# Side-chain requirements of an antibody interface with the ClpB3 Clp R domain

The surface considered here lies on the Clp R domain of the chloroplastic chaperone ClpB3 from Arabidopsis thaliana. It combines helices, which carry both hydrophobic and charged side chains, with neighbouring loops. The binder is an antibody Fv, made of the variable domains of a heavy chain (HC) and a light chain (LC).

Target sequence: TQQEFTEMAWQSIVSSPDVAKENKQQIVETEHLMKALLEQKNGLARRIFSKIGVDNTKVLEATEKFIQRQPKVYGDAAGSMLGRDLEALFQRARQFKKDLKDSYVSVEHLVLAFADDKRFGKQLFKDFQISERSLKSAIESIRGK

Starting Fv: VH: QVQLQESGPGLVKPSETLSLTCTVSGFPVLYNNWHWVRQAPGKGLEWLGVIMIFGRTNYNTPFTSRLTISVDTSKNQFSLKLSSVTAADTAVYYCARLQPKLPVHWGQGTLVTVSS VL: EIVLTQSPDFQSVTPKEKVTITCRASQSVRNYLHWYQQKPDQSPKLLIKHATELVSGIPSRFSGSGSGTDFTLTINSLEAEDAATYYCQQTFISPITFGQGTKLEIK

Backbone model:
């Protein structure tokens, strides 16, 4: 387990290349991480979206549609590169960890970081009326304030 | 500019573990696939395996029981351990980035001799 | 595992002549076939990627052709510095494999 992340956050991160590979995509990006997060059984990402009143099945469908539009490659190149927007997302997640005074980057920090993801997350959240404020409120409720 | 440099002992006794480190300069080690390839004296190139982004590995079949490839992000290095070596493991060992859509880089190679 | 078979194993050639080296794959690798040059005591140097793409900085006398299972490396006017061993490599299916090599010497 990477020292910086919680076990569940790290599991979603290391699963993202598999999502890209399944879709024959060279570059692992923010859409692949979102799908990995939504596929965690009883995962925190699903719980956060449910708390806001958002249908997780529809978010996953929208994520899969975005993935389908991305370029494809053949051979061993699939899932082989870290995308620039996913790297930027990790930096924003680290900042949220610091702002919330947490010890580890966790699933909720990753979800928060999608709010400013110009590649995919920003439009996804706009389409589902998900704001950074509503996310923070849902997270506080789940943690028991 | 990406540069790769192998380091480690040049002599290893039979049955012991061969251990090498590749230091990566100019690119974060976590963000790419990194390969080990070897070449026995007078012979061709043999791919050993790869450590992929986020630390996942894939090893060539003859080496699956003896080979471990790992990454150390704090030192920007990746490493090879090959256990239970014999004289047949004497070779020049290269670390490499072999992705065709990225610039290919090889280390300079380091000779490891397996001898009593 | 995809086996790559090069021909010839060895060739002694006169400068300025045309040299061809072939590589045959045991099954299709599409265009995921690459050519390397290796001089004594040096690491391999990529010449041609994706069967036909000349790598930046490599002299234009080198060219590659083919797809699927049959590939050719051509040196149109051999120079003394081209004496080396040449390898084909496929990256289509794991494990990555190399041809056995073709050694070129200058007469």
């Amino acid at each position: 387990t990477q020292q910086e992340f919680t076990e569940m956050a790290w599991q979603s991160i290391v699963s993202s290349p598999d999502v890209a590979k399944e879709n024959k995509q060279q570059i692992v990006e923010t859409e692949h991480l979102m799908k990995a997060l939504l596929e965690q059984k009883n995962g925190l990402a699903r719980r956060i979206f449910s708390k806001i009143g958002v249908d997780n099945t529809k978010v996953l469908e929208a994520t899969e549609k975005f993935i389908q539009r991305q370029p494809k490659v053949y051979g061993d190149a699939a899932g082989s590169m870290l995308g620039r927007d996913l790297e930027a997302l990790f930096q924003r997640a680290r900042q949220f960890k610091k702002d919330l005074k947490d010890s580890y980057v966790s699933v909720e920090h990753l979800v928060l970081a999608f709010a400013d993801d110009k590649r995919f997350g920003k439009q996804l959240f706009k389409d589902f009326q998900i704001s950074e404020r509503s996310l923070k409120s849902a997270i506080e409720s789940i943690r028991g304030k | 500019q990406v540069q790769l440099q192998e380091s480690g002992p040049g002599l290893v006794k039979p049955s012991e573990t061969l251990s090498l480190t590749c230091t990566v300069s100019g690119f974060p080690v976590l963000y790419n696939n990194w390969h080990w390839v070897r070449q026995a004296p007078g012979k061709g190139l043999e791919w050993l395996g790869v450590i992929m982004i986020f630390g996942r590995t894939n090893y060539n079949t003859p080496f699956t029981s003896r080979l471990t490839i790992s990454v150390d992000t704090s030192k920007n290095q990746f490493s090879l351990k090959l256990s239970s070596v014999t004289a047949a493991d004497t070779a020049v060992y290269y670390c490499a980035r072999l992705q065709p859509k990225l610039p290919v880089h090889w280390g300079q190679g380091t000779l490891v001799t397996v001898s009593s | 595992e995809i086996v790559l078979t090069q021909s010839p194993d060895f060739q002694s050639v006169t400068p300025k002549e045309k040299v061809t080296i072939t590589c045959r794959a045991s099954q299709s690798v599409r265009n995921y076939l690459h050519w390397y040059q290796q001089k004594p005591d040096q690491s391999p140097k990529l010449l041609i990627k994706h069967a036909t793409e000349l790598v930046s900085g490599i002299p234009s006398r080198f060219s590659g052709s083919g797809s699927g299972t049959d590939f050719t490396l051509t040196i149109n006017s051999l120079e003394a510095e081209d004496a080396a061993t040449y390898y084909c490599q496929q990256t289509f299916i794991s494990p990555i494999t190399f041809g056995q090599g073709t050694k070129l010497e200058i007469k």

All structures and binding effects described here are computed rather than measured. Numbering is sequential along each chain and follows no antibody scheme. Binder residues carry the prefix HC or LC, and numbered residues without a prefix belong to the target. Each design is made from, and compared with, the best one so far, called the template. The first template is the starting Fv, which has no reliable predicted placement on the target.

## CDR-L3 and CDR-H1

The first design carries LC I93E in CDR-L3, where the isoleucine has no assignable contacts. In prediction, the mutant looks neither better nor worse, and the starting Fv remains the template. The complex is still undefined, so no role can be given to the new carboxylate.

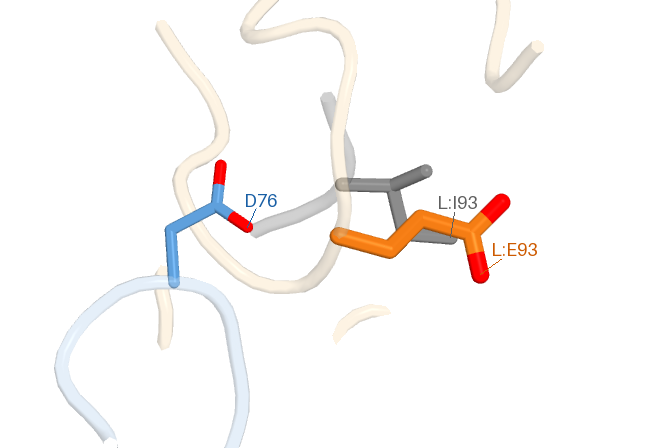
LC I93E near target Asp76, with the old side chain in gray, the new one in orange and target residues in blue. Throughout, dashed lines are the polar contacts of just the one model drawn; the text follows the consensus of the predictions, so the two can differ.

HC P28E replaces a CDR-H1 proline, likewise without known partners. The model suggests that affinity is far higher than before, and this design becomes the template. The Fv now takes a defined position in which HC Glu28 grazes Arg94 on a target helix. Attraction between opposite charges may help to orient the loop, although so slight a contact hardly accounts for the whole gain.

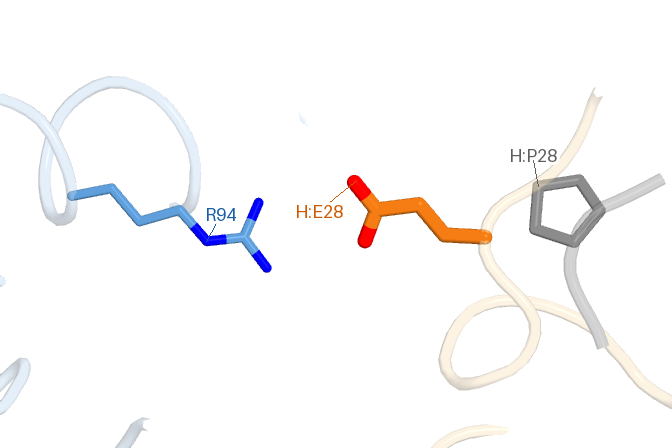
HC P28E beside target Arg94.

LC F92N removes a CDR-L3 ring that rests against Tyr74 and Gly75, at a position whose backbone hydrogen-bonds to that of Asp76. The expectation is that binding weakens, and the substitution is dropped. The asparagine keeps the backbone bond but not the packing. LC Tyr32 gains a hydrogen bond to the Tyr74 backbone, while HC Tyr31 leaves Glu87 and Phe90, and HC Ile53 leaves Leu82. The broad aromatic face may therefore help to seat both chains.

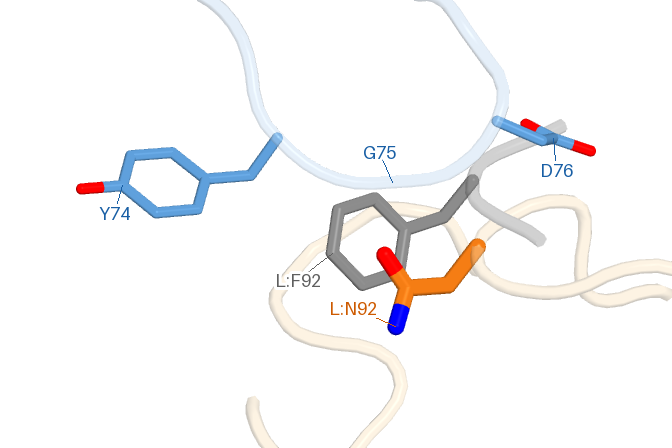
LC F92N with target Tyr74, Gly75 and Asp76.

## The heavy-chain loops and CDR-L1

In CDR-H3, HC Q99Y replaces a glutamine that hydrogen-bonds to the backbone of Ser80. As modelled, the mutant looks like a large step backward. The Fv can no longer be placed with confidence, perhaps because a rigid, bulky ring does not fit where the slender amide approaches the target loop.

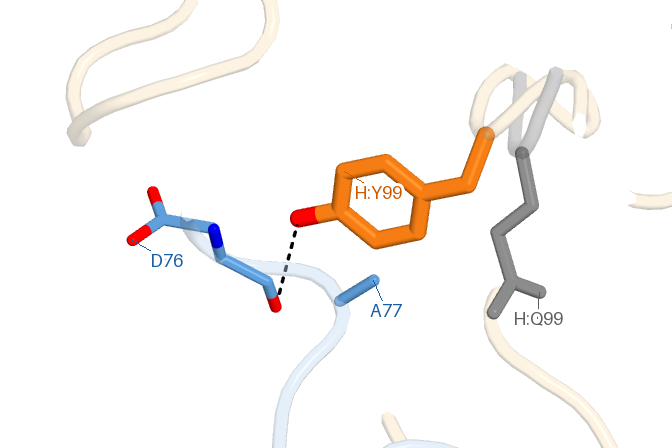
HC Q99Y near target Asp76 and Ala77, with the old binder laid onto the new pose.

HC E28S exchanges the CDR-H1 glutamate that grazes Arg94 for a small, neutral residue. The model suggests that this leaves affinity far lower, so the glutamate stays. With serine, as with proline, the complex is undefined. The earlier gain thus seems to depend on the charge or reach of glutamate, and not simply on removing proline.

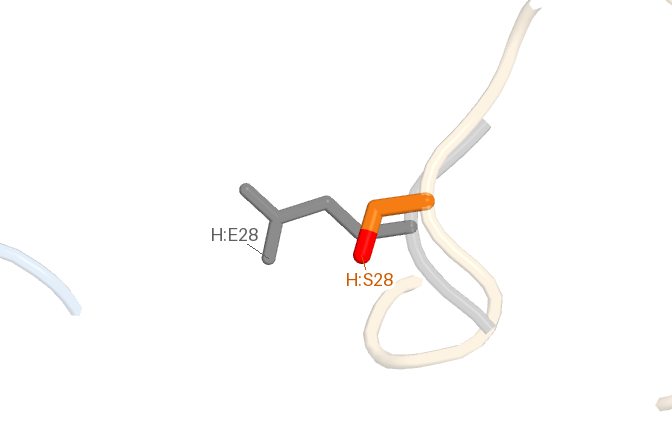
HC E28S, with the old binder laid onto the new pose and no target residue close enough to draw.

LC Y32V shortens a CDR-L1 residue that only brushes Val73 and Tyr74. Binding is expected to weaken, and the template is retained. The valine still brushes Tyr74, but the heavy chain's contacts shift. HC Tyr31 loses Phe90 and its hydrogen bond to Arg94, and HC Asn33 trades its bond to the Ser80 backbone for simple packing. These indirect losses probably outweigh the new contacts of HC Arg56 with Val14 and HC Thr73 with Thr1.

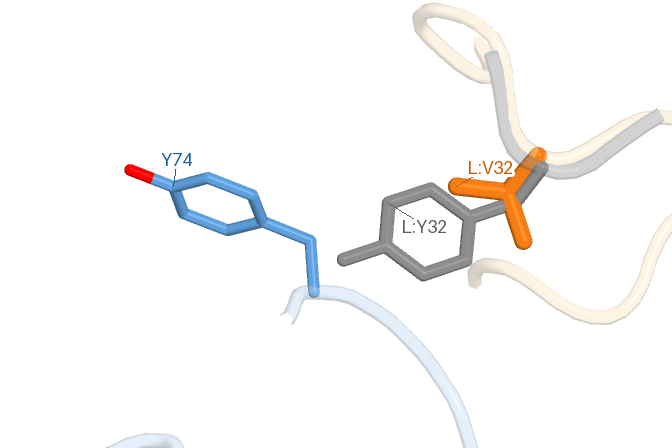
LC Y32V beside target Tyr74, with the old binder laid onto the new pose.

HC L30S alters a CDR-H1 leucine lying against Gln2 and Trp10. The mutant looks far worse in prediction and is set aside. No dependable binding geometry remains. A plausible reason is that leucine covers part of the tryptophan's nonpolar surface, which serine is too short and too polar to do.

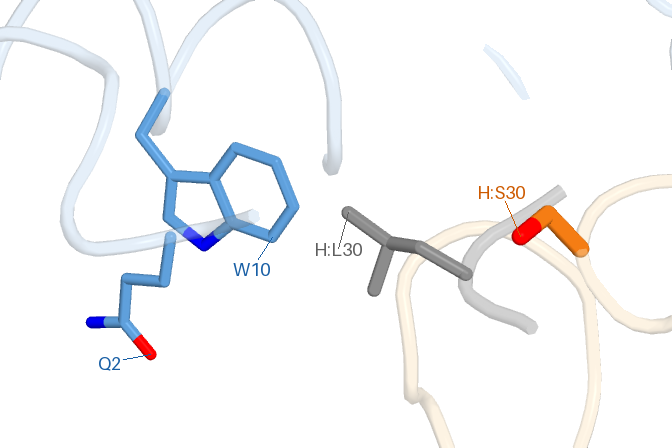
HC L30S with target Gln2 and Trp10.

Further along CDR-H1, HC N33Q lengthens an asparagine that hydrogen-bonds to the Ser80 backbone. The expectation is that binding weakens greatly, and the asparagine is kept. The position of the Fv becomes uncertain even though the amide group is preserved. Hydrogen bonds are sensitive to distance and angle, and an extra methylene may both misplace the amide and crowd the target loop.

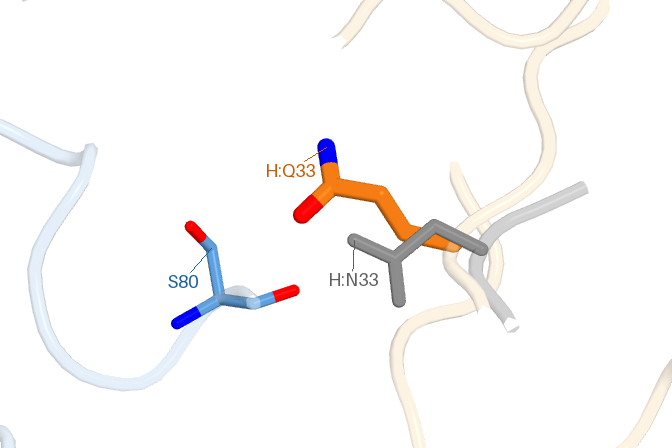
HC N33Q beside target Ser80.

HC R56H replaces the CDR-H2 arginine that forms a salt bridge with Asp18. The model suggests lower affinity than that of the template, which stands. The complex is too uncertain for new contacts to be assigned. Histidine is shorter than arginine and mostly uncharged at neutral pH, so it probably cannot sustain the ion pair.

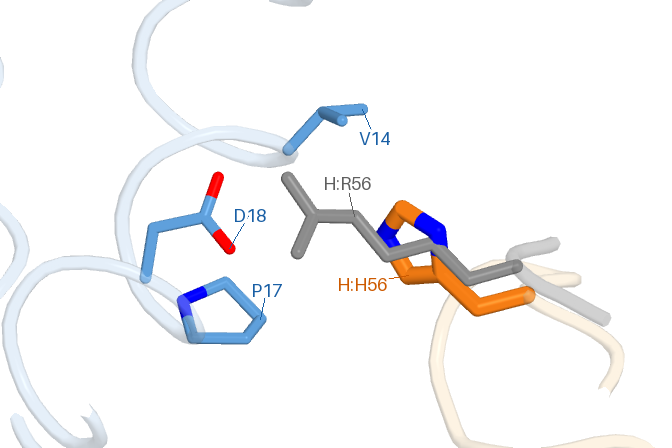
HC R56H with target Val14, Pro17 and Asp18.

HC K101D reverses the charge of a CDR-H3 lysine that hydrogen-bonds to Gln26 and lies against both Gln26 and Met81. In the computed comparison, the mutant looks like a major setback and is discarded. It has no well-defined placement. Aspartate lacks both the amino group and the long aliphatic stem of lysine, so charge, hydrogen bonding and packing could each contribute.

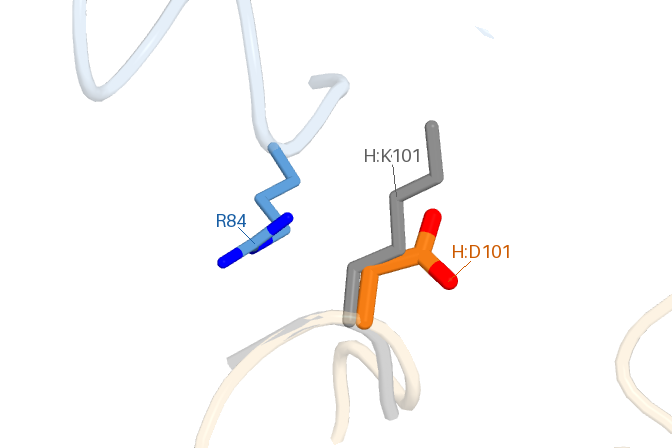
HC K101D near target Arg84, with the old binder laid onto the new pose.

LC Y32K returns to the CDR-L1 tyrosine at the fringe of Val73 and Tyr74. The prediction is that binding strengthens, and this design becomes the template, with HC P28E retained. The lysine makes no persistent contact with the target, so contacts do not explain the gain. Because valine fares worse here, removing the ring is evidently not enough; a flexible, charged side chain may simply suit this peripheral position.

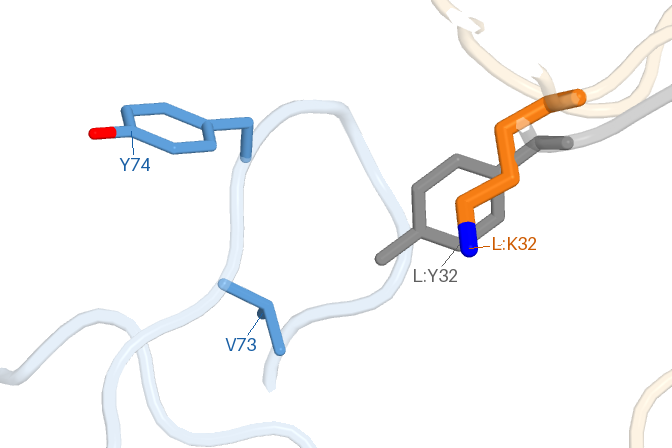
LC Y32K with target Val73 and Tyr74.

## The light-chain edge and the surface around Leu82

LC S94R changes a CDR-L3 serine whose backbone hydrogen-bonds to Asp76. The model suggests that affinity rises, and the substitution joins the template. The arginine preserves the backbone bond and also lays its side chain against Asp76. This added packing beside an acidic residue probably outweighs any repulsion from nearby Lys21, although no salt bridge is seen in this design.

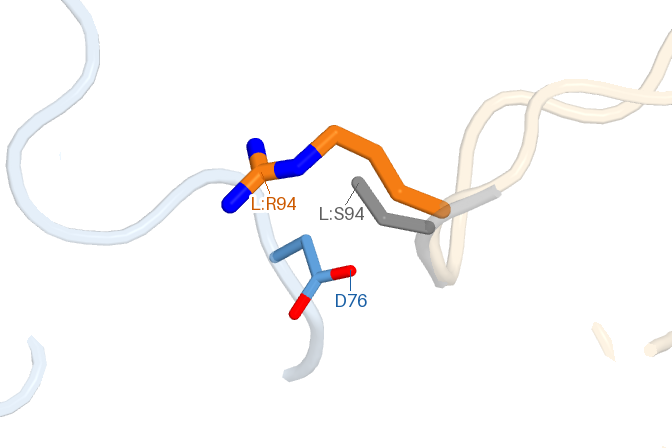
LC S94R beside target Asp76.

HC Y31N replaces a CDR-H1 tyrosine that rests on Leu82, Glu87 and Phe90 and hydrogen-bonds to Arg94. As predicted, the mutant looks much poorer than the template. The asparagine retains only Leu82. Elsewhere, HC Ile53 loses Leu82, HC Leu102 loses Met81, and HC Gln99 loses its bond to Ser80. In exchange, HC Phe54 reaches Leu82, HC Arg56 meets Pro17, and LC Arg94 forms a salt bridge with Asp76. These gains apparently cannot replace a ring that spans nonpolar and polar partners.

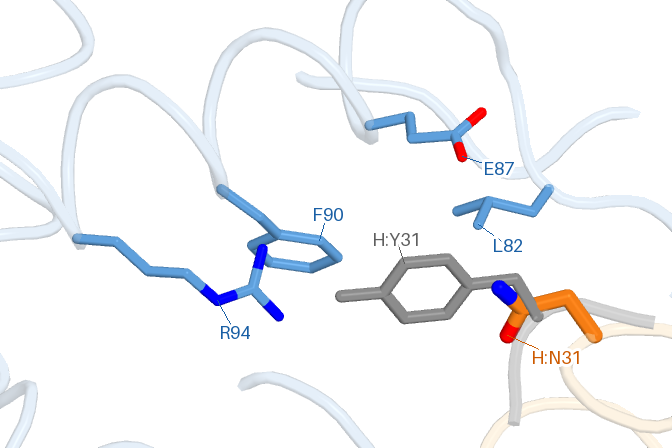
HC Y31N with target Leu82, Glu87, Phe90 and Arg94.

In CDR-L1, LC R30V removes an arginine that leans on Tyr74. Binding is expected to be about unchanged, and the template stays as it is. The valine has no lasting target contact, while HC Arg56 gains packing with Val14, and hydrogen bonds appear from HC Thr73 to Gln2 and from LC Arg94 to the Asp76 backbone. Either the original contact contributes little, or these adjustments offset its loss.

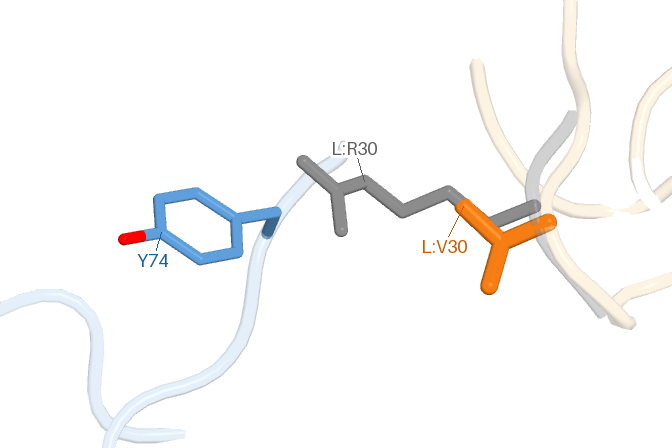
LC R30V beside target Tyr74.

HC Y31M puts a flexible, nonpolar chain in place of the CDR-H1 tyrosine that engages Leu82, Glu87, Phe90 and Arg94. The modelled mutant looks like a step backward and is not kept. Methionine holds Leu82 and Phe90 but gives up Glu87 and the hydrogen bond, and HC Lys101 loses Met81. Meanwhile HC Glu28 forms a salt bridge with Arg94, HC Met52 meets Ser80, and HC Phe54 meets Leu82. The milder penalty than with asparagine suggests that hydrophobic bulk supplies part of the tyrosine's contribution, with its ring shape and hydroxyl adding more.

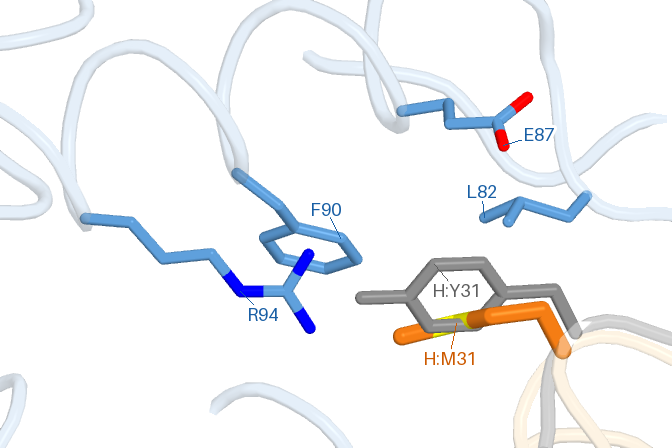
HC Y31M with target Leu82, Glu87, Phe90 and Arg94.

HC I53W enlarges a CDR-H2 isoleucine seated against Pro17, Val28 and Leu82. The mutant looks worse in prediction, leaving the template in place. Tryptophan keeps those partners, adds Ile13 and Met81, and hydrogen-bonds to the Ser80 backbone. HC Glu28 also pairs with Arg94, HC Met52 meets Ser80, and HC Lys101 meets Ile27. However, the adjacent HC Phe54 loses Trp10, Ile13 and Val14. The indole seems to win its contacts by displacing a more valuable neighbour.

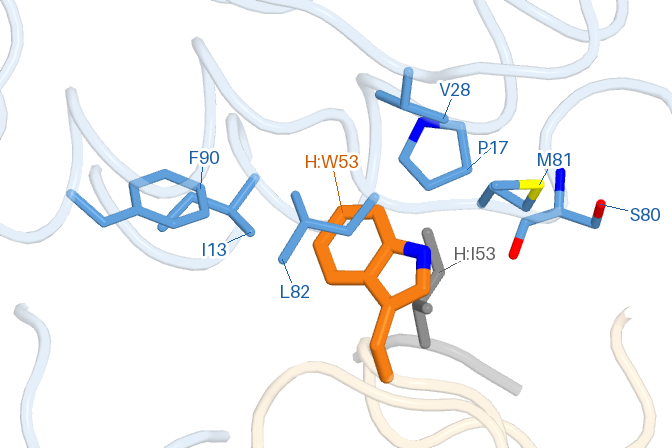
HC I53W among target Ile13, Pro17, Val28, Ser80, Met81, Leu82 and Phe90.

HC I53F places a smaller aromatic ring at the same site, where isoleucine touches Pro17, Val28 and Leu82. The model suggests that affinity stays about where it was, and isoleucine is retained. Phenylalanine keeps these contacts and extends to Gly79, Ser80 and Met81. HC Glu28 again pairs with Arg94, HC Met52 meets Ser80, and HC Phe54 gains Leu82 without leaving the helix. Against this, HC Gln99 loses its bond to Ser80 and LC Arg94 its packing with Asp76, so gains and losses may cancel.

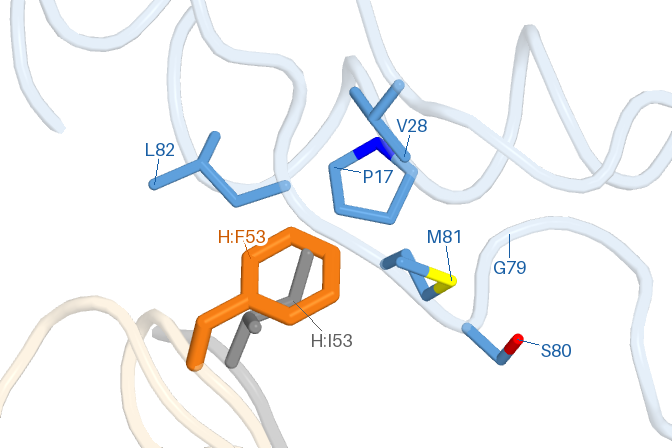
HC I53F among target Pro17, Val28, Gly79, Ser80, Met81 and Leu82.

## The interface as a whole

The best design overall combines HC P28E with LC Y32K/S94R. It is predicted to bind far better than the starting Fv, and its interface is modelled with confidence.

Final Fv: VH: QVQLQESGPGLVKPSETLSLTCTVSGFEVLYNNWHWVRQAPGKGLEWLGVIMIFGRTNYNTPFTSRLTISVDTSKNQFSLKLSSVTAADTAVYYCARLQPKLPVHWGQGTLVTVSS VL: EIVLTQSPDFQSVTPKEKVTITCRASQSVRNKLHWYQQKPDQSPKLLIKHATELVSGIPSRFSGSGSGTDFTLTINSLEAEDAATYYCQQTFIRPITFGQGTKLEIK

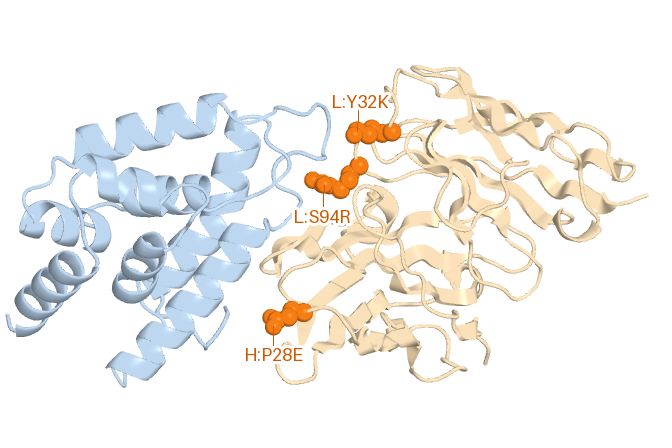
The whole final complex, with the target in pale blue, the binder in pale orange and the side chains introduced by HC P28E and LC Y32K/S94R as orange spheres.

On the target helices, the predictions favor a hydrophobic centre flanked by complementary charges. HC Leu30 covers Trp10, while HC Tyr31 spans Leu82, Glu87 and Phe90 and bonds to Arg94. HC Phe54, itself never substituted, lies across Trp10, Ile13, Val14, Pro17 and Phe90, and HC position 53 accepts isoleucine or phenylalanine beside it. At the margins, glutamate is preferred at HC position 28 near Arg94, and arginine at HC position 56 opposite Asp18.

Along the target loops, the predictions favor closely fitted amides, HC Asn33 and HC Gln99, against the Ser80 backbone, with HC Lys101 and HC Leu102 covering Met81. The light chain does best with an aromatic ring at position 92 against Tyr74 and Gly75, arginine at position 94 beside Asp76, and lysine at position 32, whose benefit has no direct structural explanation. LC position 30 tolerates either arginine or valine.

The same predictions argue against exchanging the main packing residues for small polar ones, enlarging the amides that meet Ser80, placing aspartate at HC position 101, or adding bulk at HC position 53 that costs HC Phe54 its helical contacts.